Scientist: The target is an acyl-CoA thioesterase from Bdellovibrionota, possibly just one domain of it: MNDYILTYRKLVMPDDLNHAKTLFGGRLLQWADEAAVIYAMCQIGSKSIVTLKMSEVLFKNPARSGDVLEFWTRKGRVGKSSLVVECVVIRKTVQAPQELPTPPAVKEDKFKNPENIILSCDFSFVHVDEDGRPAPHKLAKG

The starting design is a 79-residue minibinder: SSVKSFLVNKKEKTHYVDIDGVKFEVDIKELIKKREEGVSAVSLDVYDKKRKRRYIAFVFVEPVEDPDYVSVNIFLKPQ

The two are predicted to dock like this:
Amino acid sequence: MNDYILTYRKLVMPDDLNHAKTLFGGRLLQWADEAAVIYAMCQIGSKSIVTLKMSEVLFKNPARSGDVLEFWTRKGRVGKSSLVVECVVIRKTVQAPQELPTPPAVKEDKFKNPENIILSCDFSFVHVDEDGRPAPHKLAKG
Amino acid sequence: SSVKSFLVNKKEKTHYVDIDGVKFEVDIKELIKKREEGVSAVSLDVYDKKRKRRYIAFVFVEPVEDPDYVSVNIFLKPQ
């Protein structure tokens, strides 16, 4: 089952581009981190998290000005105090308006076209107490 | 948090980085090797003694037109 949820959207603007007119990778990672943090805070029910690391960042396709990027996140490995957030960034296909109701997009269909996958990465977070030490979270272990 | 990008000669082993007073070193040869192995970015823990604050840096390289150089890209985030 595909349990990704859409956590964040960004429009790529000219100021986000390098001299080759593609989105700066660092800017993209900043946005993905924001999506992952939002997801993690909501899943844990706490703002008290720290980032341990980002694993295996794969820049699959470039993004350009005018692209609408969707940041899809899901729960990965769950430890006692830790949570991995899996993030996939998709270029949204902009469709013409339709006269009939459009059925809801199935999340799996968004991942079928490899040309629209911009980035995949994982973020490892730790829930912490007031002293900054690891503290158990309420998520069920997977 | 800060996003920075700059060009570095591939022959450099270590490059000093200073982002708004936050200072650390980046191993260019290691980053190039990791990219060739399919590993795109590394995470670095950075402690700024002046501000008494921890940062995490996500660092990666990208190819550029000049084959002697790479673009070093950094996302620096306060913890």

What does the site look like?

Colleague: The target offers a helical stretch including G25, G26, R27, L29, Q30 and D33, beside a strand and loop running from T51 to F59. The binder meets these mostly with its strands. All structures and binding effects here are computed, not measured.

Scientist: What happens with S40A/K77M?

Colleague: It is predicted to impair binding severely, and no reliable pose emerges. In the starting design, binder S40 hydrogen-bonds to the backbone of target V57, while binder K77 forms a salt bridge with target D33 and a hydrogen bond to T51. Neither new side chain can make those bonds, so either change could be responsible.

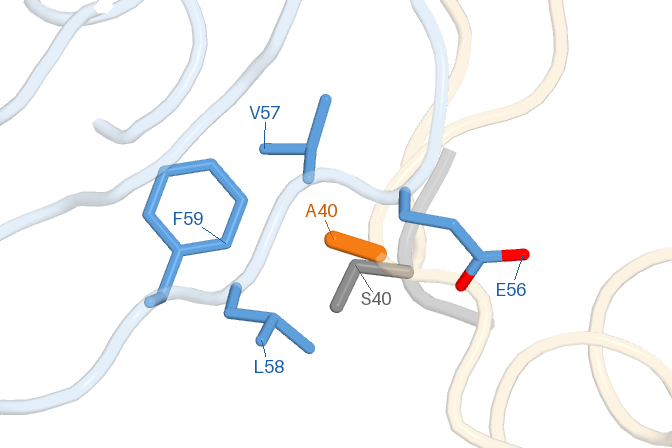
S40A near target E56, V57, L58 and F59, with the variant laid onto the earlier design's pose (old side chain gray, new one orange, target residues blue). The close-ups each come from a single predicted structure, whose polar contacts are dashed; the text goes by what most predictions agree on, which may be fewer bonds.

Scientist: And V3H/G38D/F58Y?

Colleague: That variant underperforms in silico. Binder V3 rests against target G26, R27 and Q30, but histidine keeps only G26, and binder S1 loses its hydrogen bond to Q30. Binder D38 only grazes the target, and Y58 meets target M54 as phenylalanine did. The thinner contact around position 3 may be the cost.

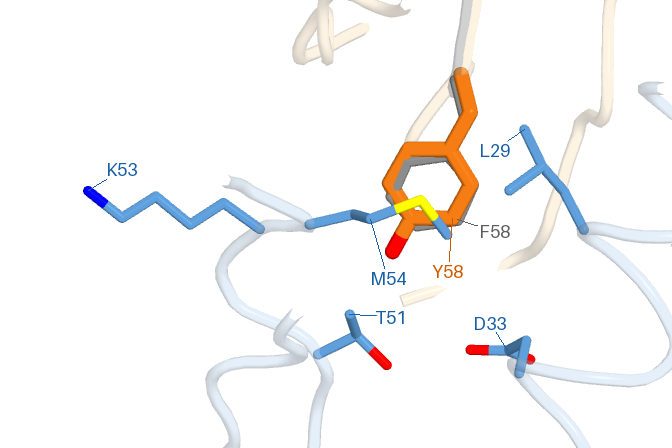
F58Y with target L29, D33, T51, K53 and M54.

Scientist: How does V39H/K77Q fare?

Colleague: It is a large predicted loss, with no dependable placement on the target. Binder V39 has no steady contact to lose, whereas glutamine at 77 lacks the charge that pairs with target D33. That casts suspicion on removing the lysine, though histidine may do its own harm.

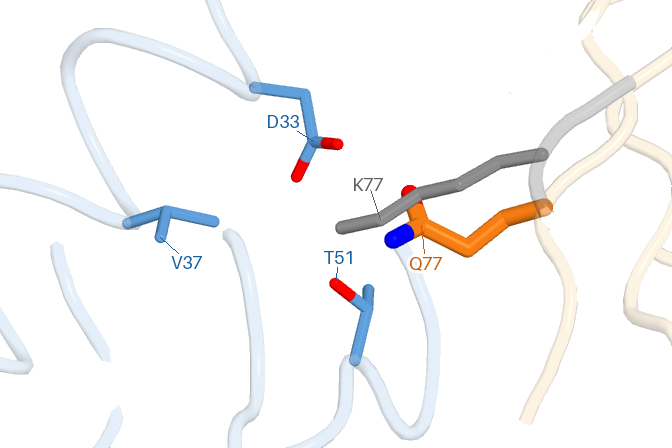
K77Q beside target D33, V37 and T51.

Scientist: What about A41D/S43A?

Colleague: The calculation strongly disfavors it and leaves the pose uncertain. Binder A41 lies against target V57, a nonpolar neighbor that probably suits a carboxylate poorly. Alanine at 43 also removes the hydroxyl from a residue that hydrogen-bonds to the backbone of target M54.

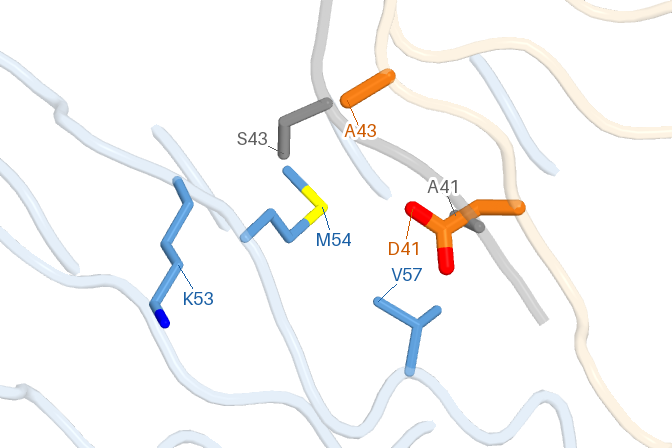
A41D and S43A with target K53, M54 and V57.

Scientist: What does F58L/F60N do?

Colleague: It is predicted to improve binding and becomes the reference. Binder L58 keeps target M54 and adds L29. Binder N60 gives up L29 but stays against target G25 and F59 and hydrogen-bonds to the G26 backbone.

Binder A41 now reaches target L29 and makes a backbone-to-backbone hydrogen bond with V57, and binder K34 forms a salt bridge with target E56. Binder S40 loses its V57 contacts, and S1 its bond to Q30. Shedding two bulky rings plausibly lets the binder's strand settle against the target's backbone.

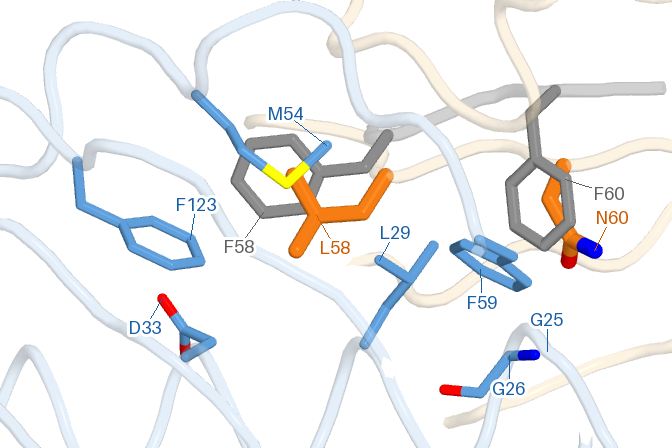
F60N and F58L among target G25, G26, L29, D33, M54, F59 and F123.

Scientist: And V3L/N73S on that background?

Colleague: This outperforms the reference in silico, so both changes carry forward. Binder position 3 keeps target G26 and trades Q30 for R27. Binder N73 only skims the target, whereas S73 hydrogen-bonds to the G26 backbone. Binder N60 loses its bond there, and E62 loses bonds to target N18 and G25. Serine may fit better beside the exposed backbone, but the credit cannot be divided.

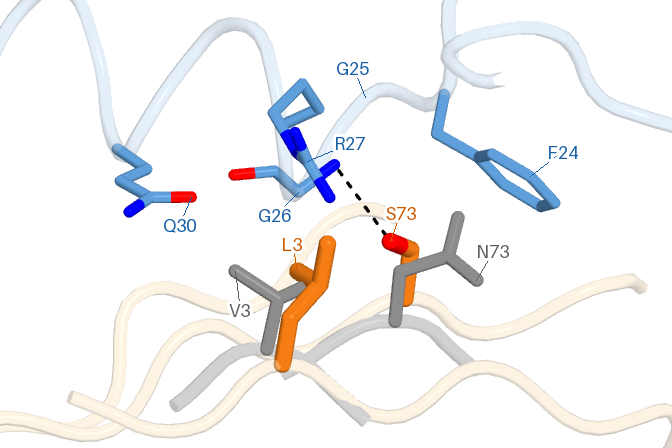
V3L and N73S with target F24, G25, G26, R27 and Q30.

Scientist: What comes of K34P/N60M?

Colleague: A predicted loss. Proline at binder position 34 removes the salt bridge to target E56 and may distort its own helix. Binder M60 adds contact with target L29, but S40 loses the backbone bond to target V57 that it has in the reference. The longer methionine could be prying the strand away.

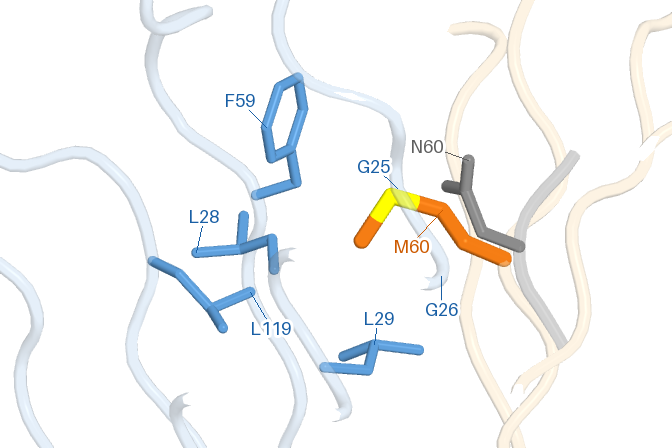
N60M with target G25, G26, L28, L29, F59 and L119.

Scientist: How about S40R/V59Y?

Colleague: It is predicted to be highly damaging. Binder R40 keeps the backbone pairing with target V57 but loses serine's contact with L58 and its hydrogen bond to the F59 backbone. Binder position 59 only brushes target L29 with either side chain, so any harm from tyrosine may lie within the binder's fold.

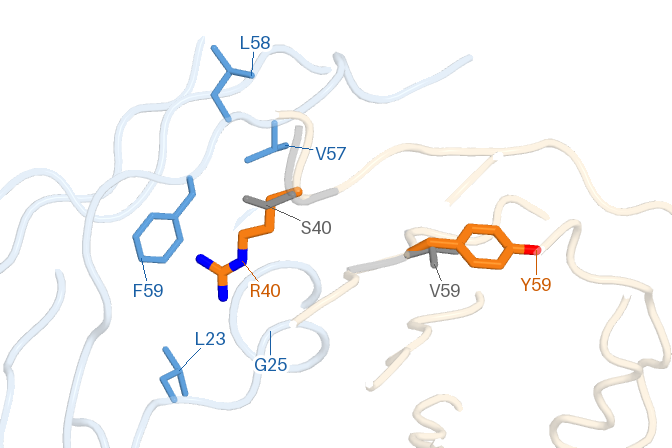
S40R and V59Y with target L23, G25, V57, L58 and F59.

Scientist: And A41V/V42A?

Colleague: It underperforms badly in silico. Binder V41 retains alanine's contacts with target L29, V57 and F59 and adds M54, while position 42 still touches target E56. Binder S40 no longer lies against target F59. The contacts hardly explain so large a drop, though a branched side chain may crowd position 41.

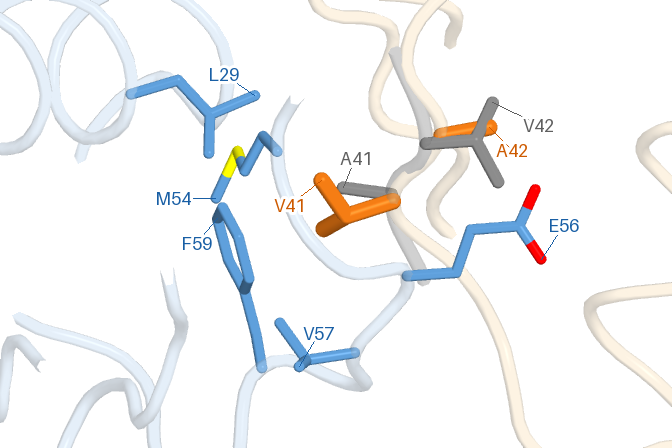
A41V and V42A beside target L29, M54, E56, V57 and F59.

Scientist: What is the result for L3E/V59Y?

Colleague: It is predicted to impair binding greatly. Binder E3 gains a salt bridge and a hydrogen bond with target R27 but leaves G26. Binder S73 also loses its bond to target G26, and Q79 its backbone pairing with T51. The new charge pair apparently cannot compensate, and V59Y, again with little target contact, may share the blame.

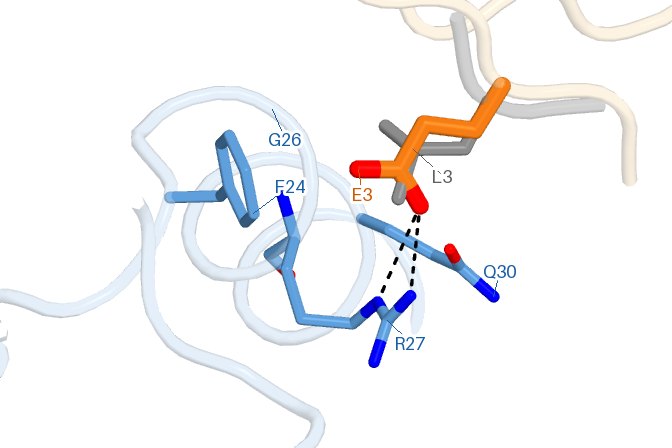
L3E with target F24, G26, R27 and Q30.

Scientist: What about L3R/A41L?

Colleague: Here the predicted loss is severe, and no trustworthy pose remains. Arginine at binder position 3 would bring a positive charge toward target R27. Leucine at 41 would have to fit where a methyl group already meets target L29, V57 and F59. Repulsion and crowding are both plausible.

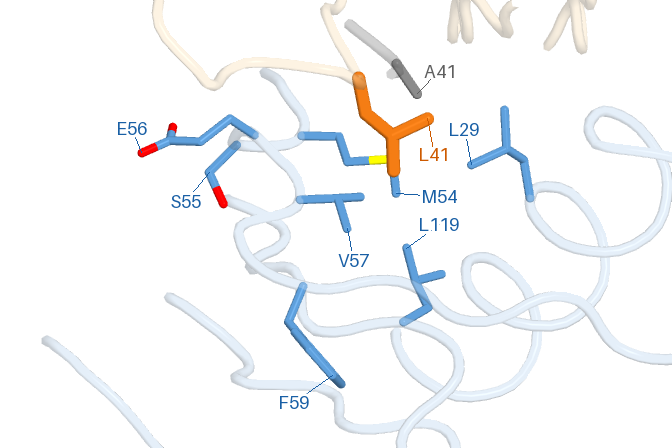
A41L among target L29, M54, S55, E56, V57, F59 and L119.

Scientist: How does N60Y/Q79L compare?

Colleague: It is heavily disfavored by the calculation, without a well-defined complex. Binder N60 sits against target G25 and F59, where a tyrosine ring may not fit. Binder Q79 hydrogen-bonds to the backbone of target T51, and leucine could keep main-chain pairing but offers no polar side chain.

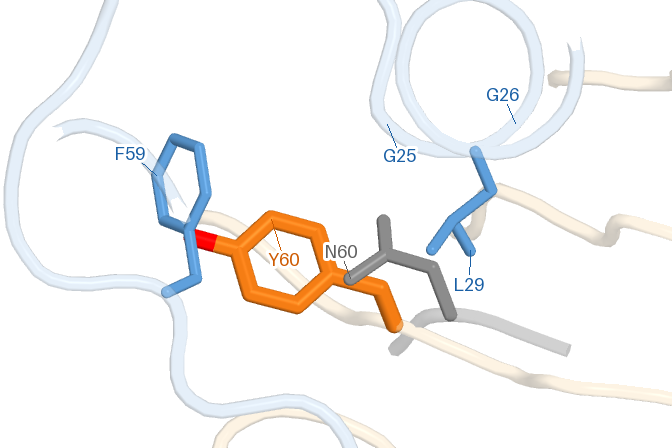
N60Y with target G25, G26, L29 and F59.

Scientist: And A41V/K77R?

Colleague: The pair is predicted to be very damaging. Binder R77 preserves lysine's bonds to target D33 and T51. Binder V41 again adds target M54, while S40 again loses contact with F59. Valine is common to two poor variants, which points toward position 41 without clearing arginine.

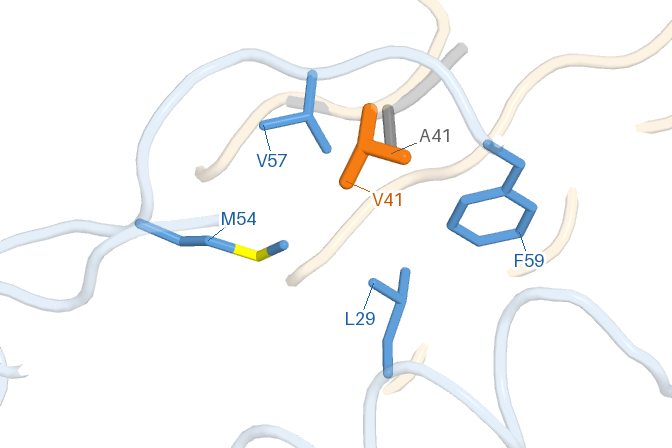
A41V against target L29, M54, V57 and F59.

Scientist: What does V39I/F75Y give?

Colleague: It is predicted to be tolerated, with about the same result, so the reference stays. Binder I39 touches target E56 as valine does. Binder Y75 keeps target Q30 and adds D33, polar neighbors that suit a hydroxyl, but the pair brings no clear benefit.

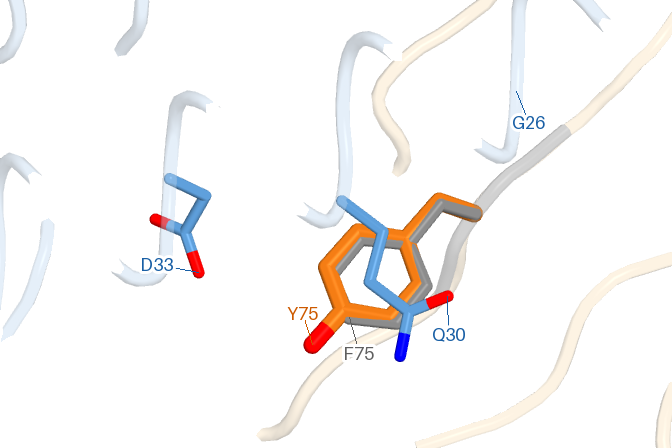
F75Y beside target G26, Q30 and D33.

Scientist: What happens with A41S/N60F/S73N?

Colleague: It falls far short of the reference in silico. Binder S41 hydrogen-bonds to the backbone of target V57 but loses alanine's main-chain pairing and its contacts with L29 and F59. The other changes restore starting residues: binder F60 adds contact with target G26, and N73 trades the G26 hydrogen bond for contact with F24. Disturbed backbone bonding is a likely cause.

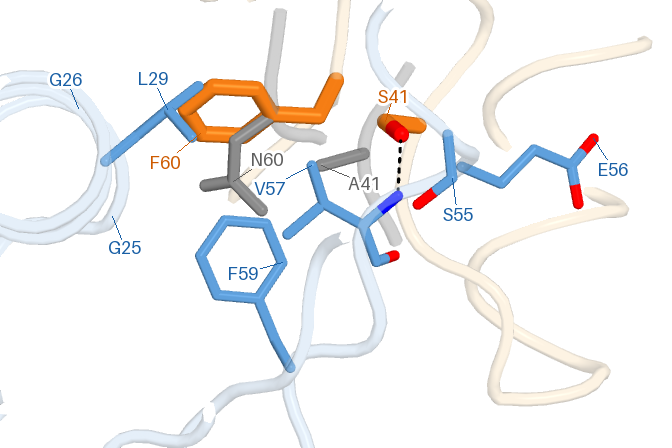
A41S and N60F with target G25, G26, L29, S55, E56, V57 and F59.

Scientist: And L3Y/V42T/I56T?

Colleague: The calculation disfavors it. Binder Y3 loses leucine's contacts with target G26 and R27, and T42 only grazes E56. Binder T56 keeps isoleucine's contact with target T51 and adds hydrogen bonds to the T51 and L52 backbone. However, binder Q79 loses its pairing with target T51, and S40 its bond to F59, so the new bonds seem not to repay the losses.

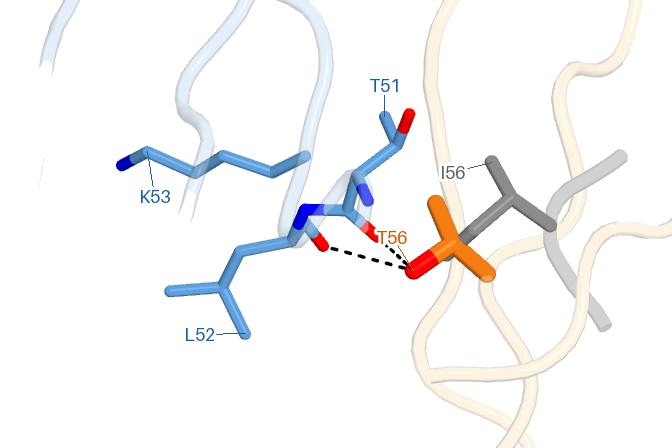
I56T with target T51, L52 and K53.

Scientist: How does N60A/S71E/F75Y do?

Colleague: It is predicted to be advantageous and becomes the reference. Binder A60 keeps target G25 and F59 with just a methyl group. Binder S71 has no steady contact, but E71 hydrogen-bonds to target N18 and lies against F24. Binder Y75 again adds target D33, and E62 gains contact with F59 and a bond to the G25 backbone. Since F75Y brought no clear gain alongside V39I, positions 60 and 71 are the likelier contributors.

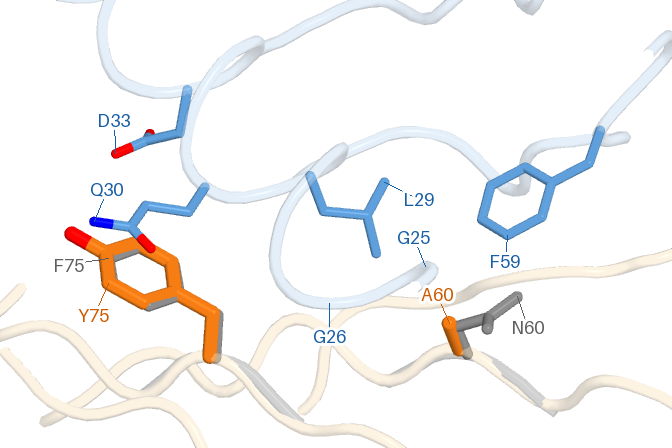
N60A and F75Y with target G25, G26, L29, Q30, D33 and F59.

Scientist: Which design is best overall?

Colleague: That one, which carries V3L/F58L/F60A/S71E/N73S/F75Y relative to the start. It is a large predicted gain over the starting design, with a confidently modelled interface.

Its sequence is: SSLKSFLVNKKEKTHYVDIDGVKFEVDIKELIKKREEGVSAVSLDVYDKKRKRRYIALVAVEPVEDPDYVEVSIYLKPQ

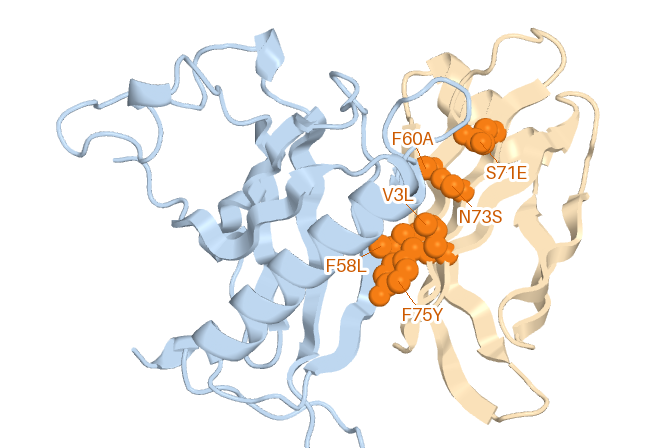
The whole final complex, with the target pale blue, the binder pale orange and side chains that differ from the start as orange spheres.

Scientist: So what does this target want from a binder?

Colleague: The predictions favor a close approach to its backbone, though changes always come in groups and single-position preferences are inferred. Binder S40 and A41 pair with target V57, S43 bonds to M54, and Q79 pairs with T51. Small side chains appear to allow this: alanine at binder position 41 against target L29, V57 and F59, alanine or asparagine at 60 beside G25, and serine at 73 beside G26.

Around them, the calculation favors binder leucines at 58, against target L29 and M54, and at 3, against G26 and R27. Polar contacts complete the interface: binder K77 with target D33 and T51, K34 with E56, and E71 with N18. Either phenylalanine or tyrosine seems acceptable at binder position 75.

The predictions argue against anything larger or more polar at binder position 41, bulk at 60, tyrosine at 59, charged or aromatic residues at 3, and replacing S40 or K77. Above all, they disfavor variants that gain side-chain contacts while giving up the backbone pairing.